# Designing a minibinder against an acyl-CoA thioesterase

A phenylalanine marks one end of an exposed β-strand on our target, an acyl-CoA thioesterase from Haloarculaceae, and a 72-residue minibinder is modelled alongside it. Every structure and binding outcome here is a computational prediction, not a measurement.

Target sequence, possibly one domain of the protein: MFDDTEFRYETELQVRVRDLDHMGHVNNAMYATYMEQARTDYFGDVLNVGLDDLEMAVVSSHIEFKRQVRYGGGLTVQVRVPQLGRTSFPLEYRFLDDGEAAATARTVQVSLDSENDTACPLPDLWRMSIVEHEDLSEEDGTVAES

Starting binder: SDDDYIIKIPKVFNLDGVEIEVTVEKNKETGTVVVDIEALGGGYSNVFKVFTEYELTFDFDNDFEITFTKKQ

The binder's third strand pairs with that exposed strand: binder Val33, Val35, Ile37 and Ala39 make backbone hydrogen bonds to target Phe65, Ile63, Ser61 and Val59, respectively. The binder's helix lies beside them, with its Tyr44 against target Val59, Val110, Leu112, Thr118 and Ala119.

Each trial makes substitutions in the template, meaning the best design so far, and is compared with it.

## Where helix and strand meet

Is there any binding penalty from Y44I? Yes, a penalty is predicted. Tyr44 in the binder's helix covers a largely hydrophobic patch and makes a backbone hydrogen bond to target Asp117. With isoleucine, the binder cannot be placed reliably. A short side chain branched next to the backbone may suit this spot poorly, and the template keeps tyrosine.

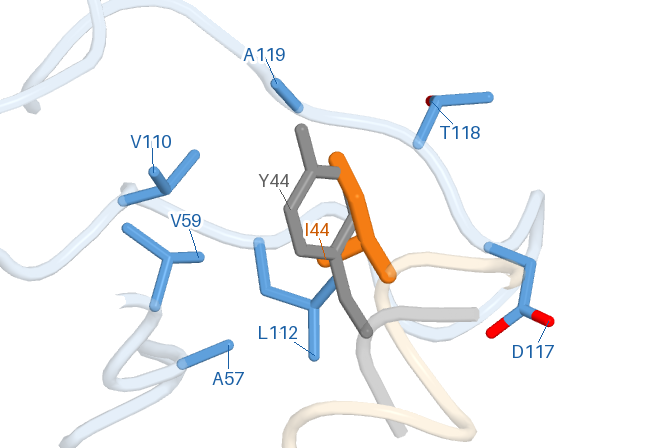
Y44I near target Val59, Val110 and Leu112, with the old side chain gray, the new one orange and target residues blue. Throughout, dashed lines are the polar contacts of just the one model drawn; only those that persist from model to model count as bonds in the text.

With A39I and L56S, would the binder hold the target more firmly? No, far less firmly, the prediction says. Binder Ala39 pairs with target Val59, while Leu56 in the binder's fourth strand only grazes target Ala29. The variant has no dependable placement and is dropped. Isoleucine might crowd the strand pairing, or serine might weaken the binder's core.

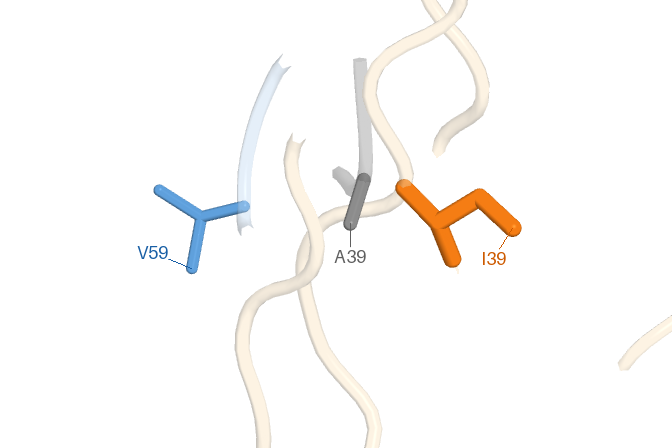
A39I beside target Val59, with the variant laid onto the earlier design's pose.

How do Y44L and F60E look for binding? Promising: predicted binding improves. Binder Leu44 keeps the contacts with target Leu112, Thr118, Ala119 and Asp117, but gives up Val59 and Val110. In a binder loop, Phe60 only brushes target Asn28 and Gln68, and glutamate there makes no lasting contact. These losses do not explain the gain, which neither substitution can claim alone. Both enter the template.

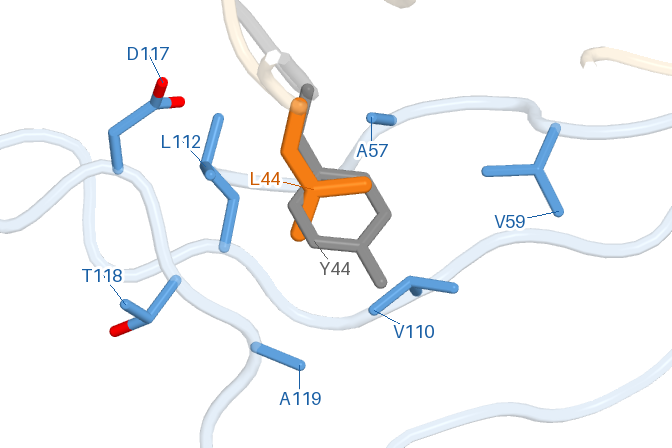
Y44L near target Val59, Val110, Leu112, Thr118 and Ala119.

## Along the paired strands

What does D36L do to the strength of the complex? It weakens the modelled complex. Asp36 in the binder's third strand hydrogen-bonds to target His62, whereas leucine can only rest against it. Binder Thr32 and Phe58 gain contacts with target Glu64 and Ala29, but binder Val47 and Phe51 lose target Val59. The histidine seems to prefer a polar partner, and Asp36 stays.

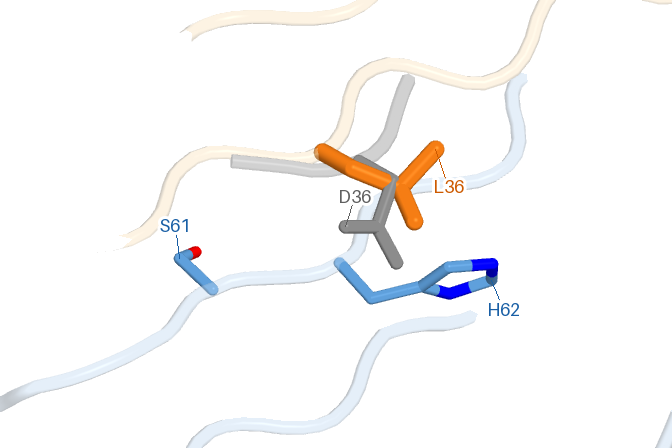
D36L beside target Ser61 and His62.

Does A39D carry a binding penalty? Yes, a large one in the prediction. In this template, binder Ala39 both hydrogen-bonds to the backbone of target Val59 and nestles against that residue. Aspartate leaves the binder's position uncertain, perhaps because it brings a charge into a tight, nonpolar spot. Alanine stays, and limited room could account for the isoleucine variant too.

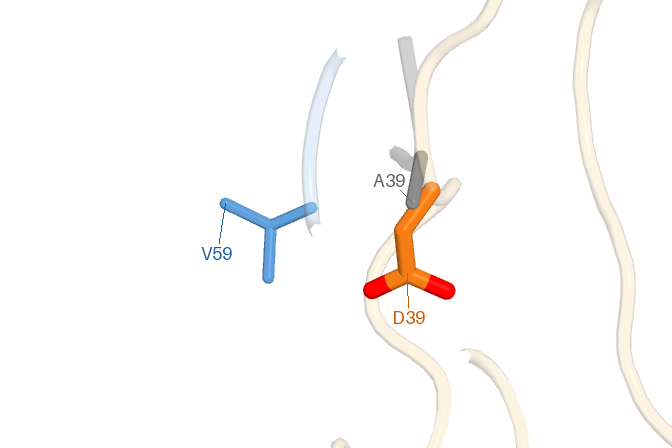
A39D beside target Val59.

Would D36S with F51W give a firmer hold? No, the hold is expected to loosen. Binder Ser36 preserves the hydrogen bond to target His62, though without a charge. In the binder's helix, Phe51 lies across target Val58, Val59 and Ser60; tryptophan instead touches Val58 and Ser61 and hydrogen-bonds to the Val58 backbone. Binder Val47 shifts from target Val59 to Ala57. The larger ring may disturb the helix's seating, but either substitution could be responsible, and neither is kept.

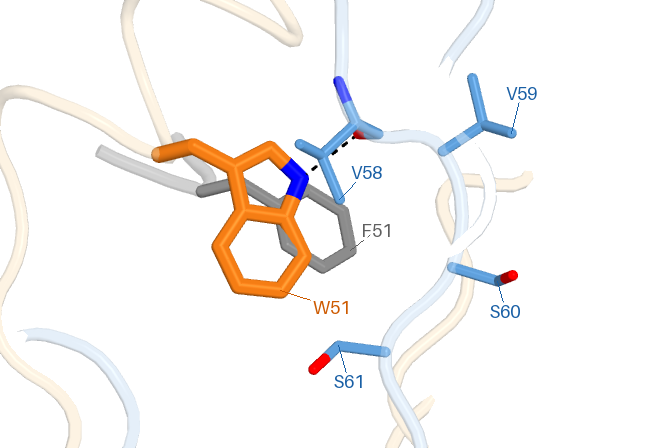
F51W over target Val58, Val59, Ser60 and Ser61.

## The helix face and the strand beside it

How do L44M and V47M look for binding? Very poor: predicted binding deteriorates sharply. Binder Leu44 sits on the patch around target Leu112, and binder Val47 touches target Val59. With both methionines, no reliable arrangement emerges. Longer, more flexible chains may fit less well despite being hydrophobic, so the template is unchanged.

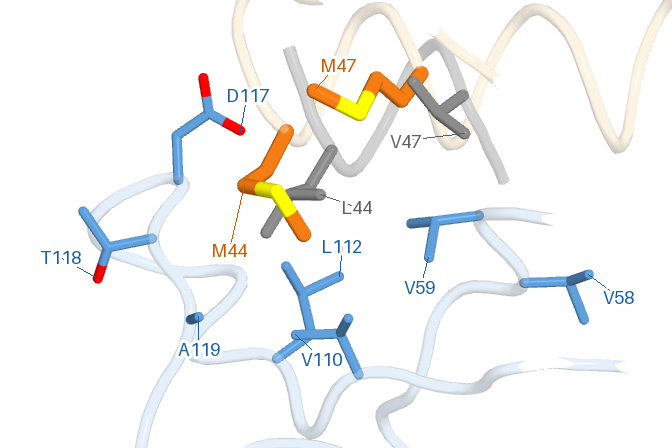
L44M and V47M near target Val59, Val110 and Leu112.

What does I37N do to the strength of the complex? It greatly weakens the predicted complex, leaving the binder without a trustworthy position. Binder Ile37 meets target Ser61 through a backbone hydrogen bond that asparagine could also make, so the contacts offer no explanation. Isoleucine favors β-strands and may help hold this one in shape. It remains in the template.

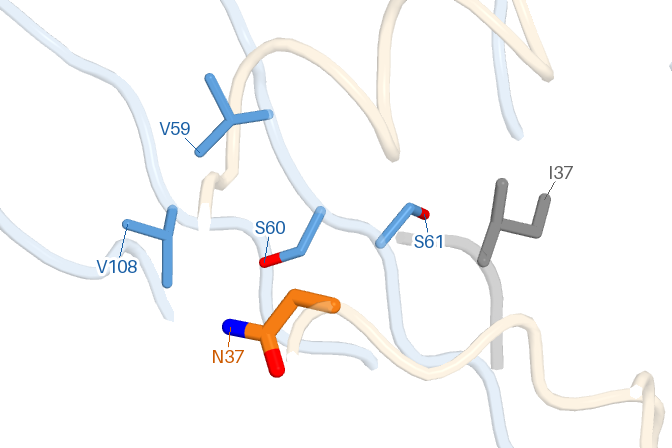
I37N near target Val59, Ser60 and Ser61, with the variant laid onto the earlier design's pose.

Any binding penalty from F48R? None; the prediction shows a bonus. Phe48 in the binder's helix leans on target Ala57. Arginine keeps that contact and adds hydrogen bonds to the backbone of target Leu54 and Met56. Its long stem can supply nonpolar contact while its tip reaches backbone carbonyls, which probably explains the gain. Arg48 joins the template.

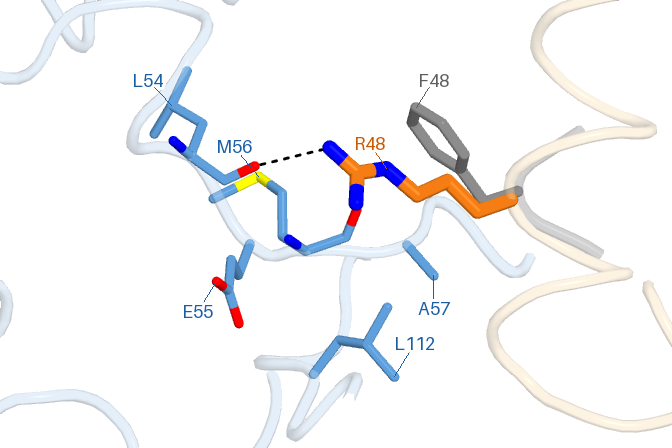
F48R near target Leu54, Met56 and Ala57.

Would L44Y with V47I make the binder hold on more firmly? No, about as firmly as before in the model. Binder Tyr44 again reaches target Val59 and Val110, and binder Ile47 touches Val59 just as valine does. Binder Phe58 also gains a backbone hydrogen bond to target Asn28. The broader contact brings no net benefit, so Leu44 and Val47 remain.

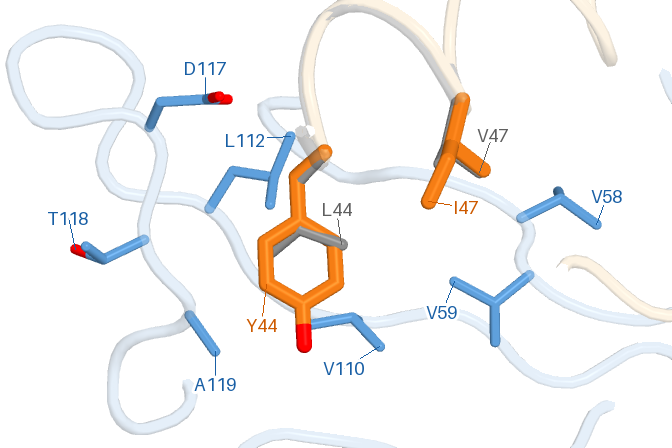
L44Y and V47I near target Val59, Val110, Leu112 and Asp117.

How does F51L look for binding? Poor; computed binding deteriorates. Where binder Phe51 spans target Val58, Val59 and Ser60, leucine only skims Val58. Binder Val47 also loses target Val59, as it does in the tryptophan variant. A phenyl ring seems the right size to seat the helix on this strand, and it stays.

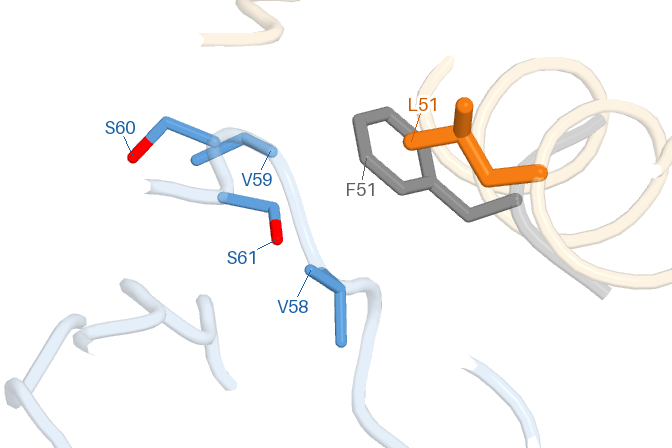
F51L over target Val58, Val59 and Ser60.

## Around the target's Phe65

What do V35W and G43K do to the strength of the complex? They strengthen it in the prediction. Like the valine, binder Trp35 pairs with target Ile63 and touches Phe65, but its large ring also reaches target Asn28 and Ala29. Binder Phe58 loses target Phe65, while binder Phe51 gains target Ser61. Lysine at binder loop position 43 only brushes target Asp117, much as glycine does. The contacts point toward tryptophan without isolating it, and both substitutions are carried forward.

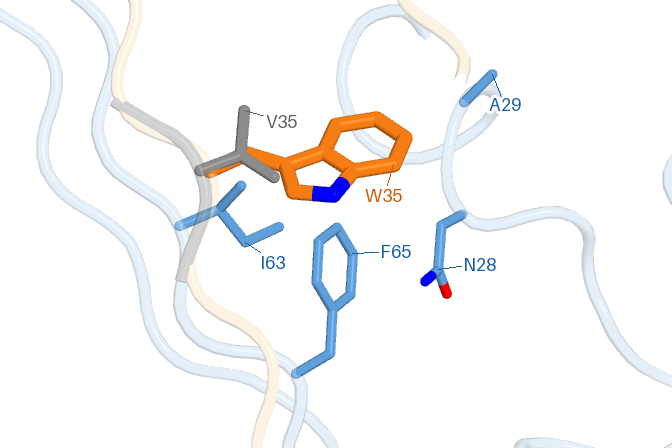
V35W near target Asn28, Ala29, Ile63 and Phe65.

Is there a binding penalty from V34F with E55Y? Yes, a heavy one is predicted. Binder Phe34 still touches target His62 and Glu64, and Tyr55 in the binder's fourth strand still touches target Ala29. Binder Lys71 even gains a salt bridge to target Glu36. However, binder Asp36 loses its hydrogen bond to target His62, and binder Val33 and Phe51 lose contact with target Phe65 and Ser61, respectively. The added bulk may nudge the strands out of their best fit, and neither substitution is kept.

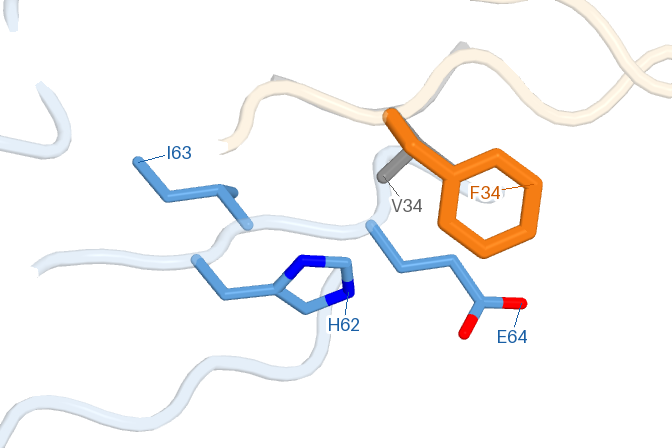
V34F beside target His62, Ile63 and Glu64.

With W35V and V47I, would the hold be firmer? No, it is predicted to be less firm. Binder Val35 retains target Ile63 and Phe65 but cannot reach Asn28 or Ala29. Binder Phe58 picks up target Asn28 and Phe65, binder Phe51 loses target Ser61, and binder Ile47 stays on target Val59. Since Lys43 is still present and V47I was earlier part of a neutral pair, losing tryptophan is the likelier cause. The template keeps Trp35 and Val47.

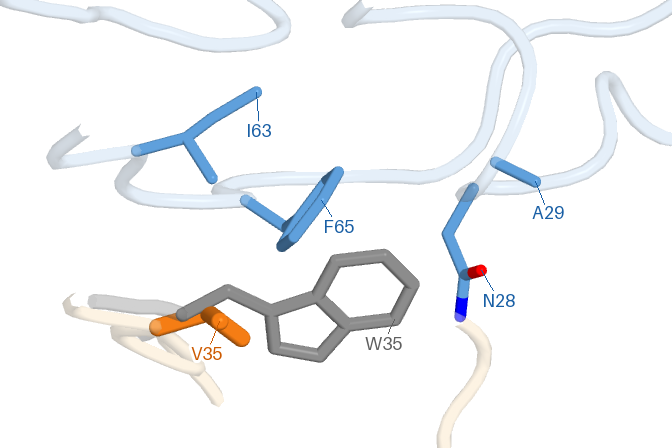
W35V near target Asn28, Ala29, Ile63 and Phe65.

How do V33L and I37N look for binding? Very poor, with a steep predicted decline. Binder Val33 pairs with and rests against target Phe65, while binder Ile37 pairs with target Ser61. The variant finds no dependable placement and is set aside. I37N had this effect alone in an earlier template, so little can be learned about Leu33.

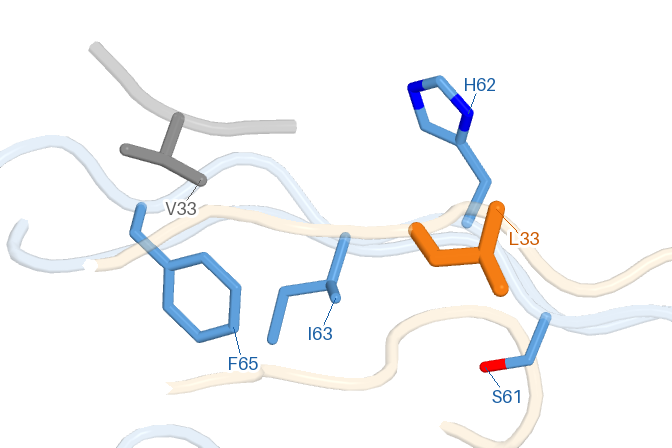
V33L near target Ile63 and Phe65, with the variant laid onto the earlier design's pose.

## Beside the target's Ser61 and His62

What do D36E and Y54K do to the strength of the complex? They are predicted to weaken it severely, and the binder's position becomes uncertain. Glutamate keeps the charge of binder Asp36 but may be too long to meet target His62 well. Tyr54 in the binder's fourth strand has no persistent target contact, though replacing it could disturb the binder's own fold. The causes cannot be separated, and both original residues stay.

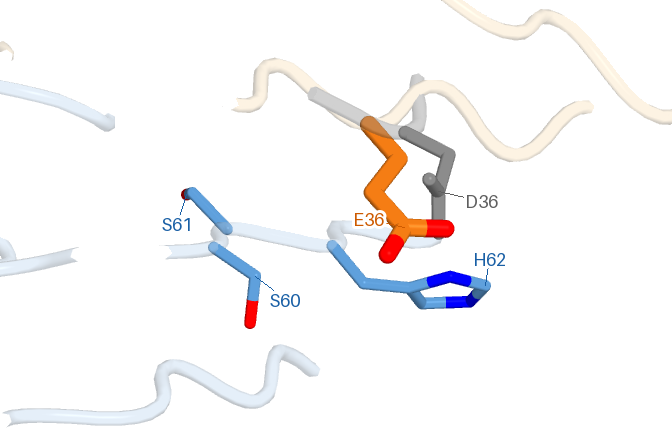
D36E near target Ser60, Ser61 and His62.

Any binding penalty from I37N alone in the present template? Yes, again a large predicted penalty. Binder Ile37 still pairs with target Ser61, and asparagine again leaves no reliable complex. Arg48 and Trp35 apparently cannot compensate for losing this strand residue, so isoleucine stays.

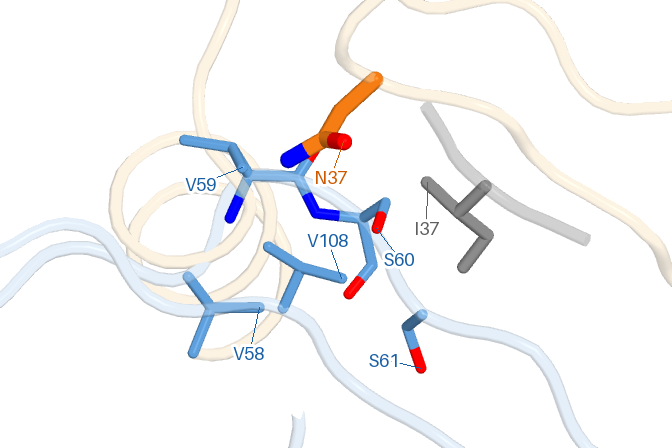
I37N near target Val59, Ser60 and Ser61, with the variant laid onto the earlier design's pose.

## What the target wants from a binder

The best design carries V35W, G43K, Y44L, F48R and F60E. It is predicted to bind far better than the starting binder, and its interface is modelled with confidence.

Final binder: SDDDYIIKIPKVFNLDGVEIEVTVEKNKETGTVVWDIEALGGKLSNVRKVFTEYELTFDEDNDFEITFTKKQ

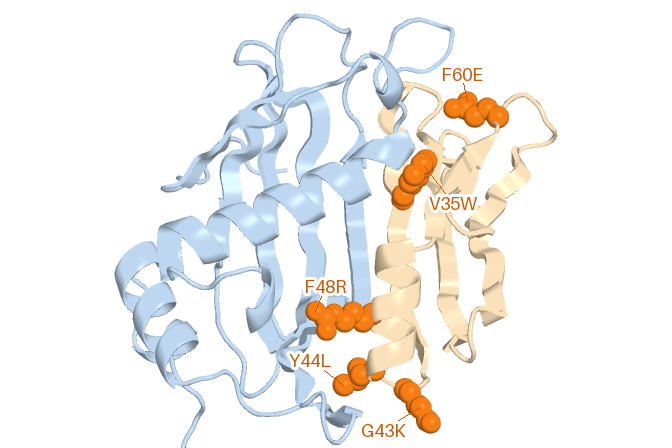
The whole final complex, with the target pale blue, the binder pale orange and side chains that differ from the start as orange spheres.

The predictions favor a binder strand that pairs with target Val59, Ser61, Ile63 and Phe65. Along it, they favor small alanine at binder position 39, strand-forming isoleucine at 37, aspartate at 36 to meet target His62, and probably tryptophan at 35 to span target Asn28, Ala29 and Phe65.

On the binder's helix, they favor leucine or tyrosine at 44 for the patch around target Leu112, valine or perhaps isoleucine at 47 against target Val59, and phenylalanine at 51 across the target strand. Binder Arg48 reaches the backbone of target Leu54 and Met56, while binder Ser45, never varied, hydrogen-bonds to target Asp117.

In the binder, the predictions argue against asparagine at 37, aspartate at 39, isoleucine at 44 and leucine at 36 or 51. They also disfavor added bulk at 34, 39 or 51 and methionines at 44 and 47, though that evidence comes only from paired substitutions.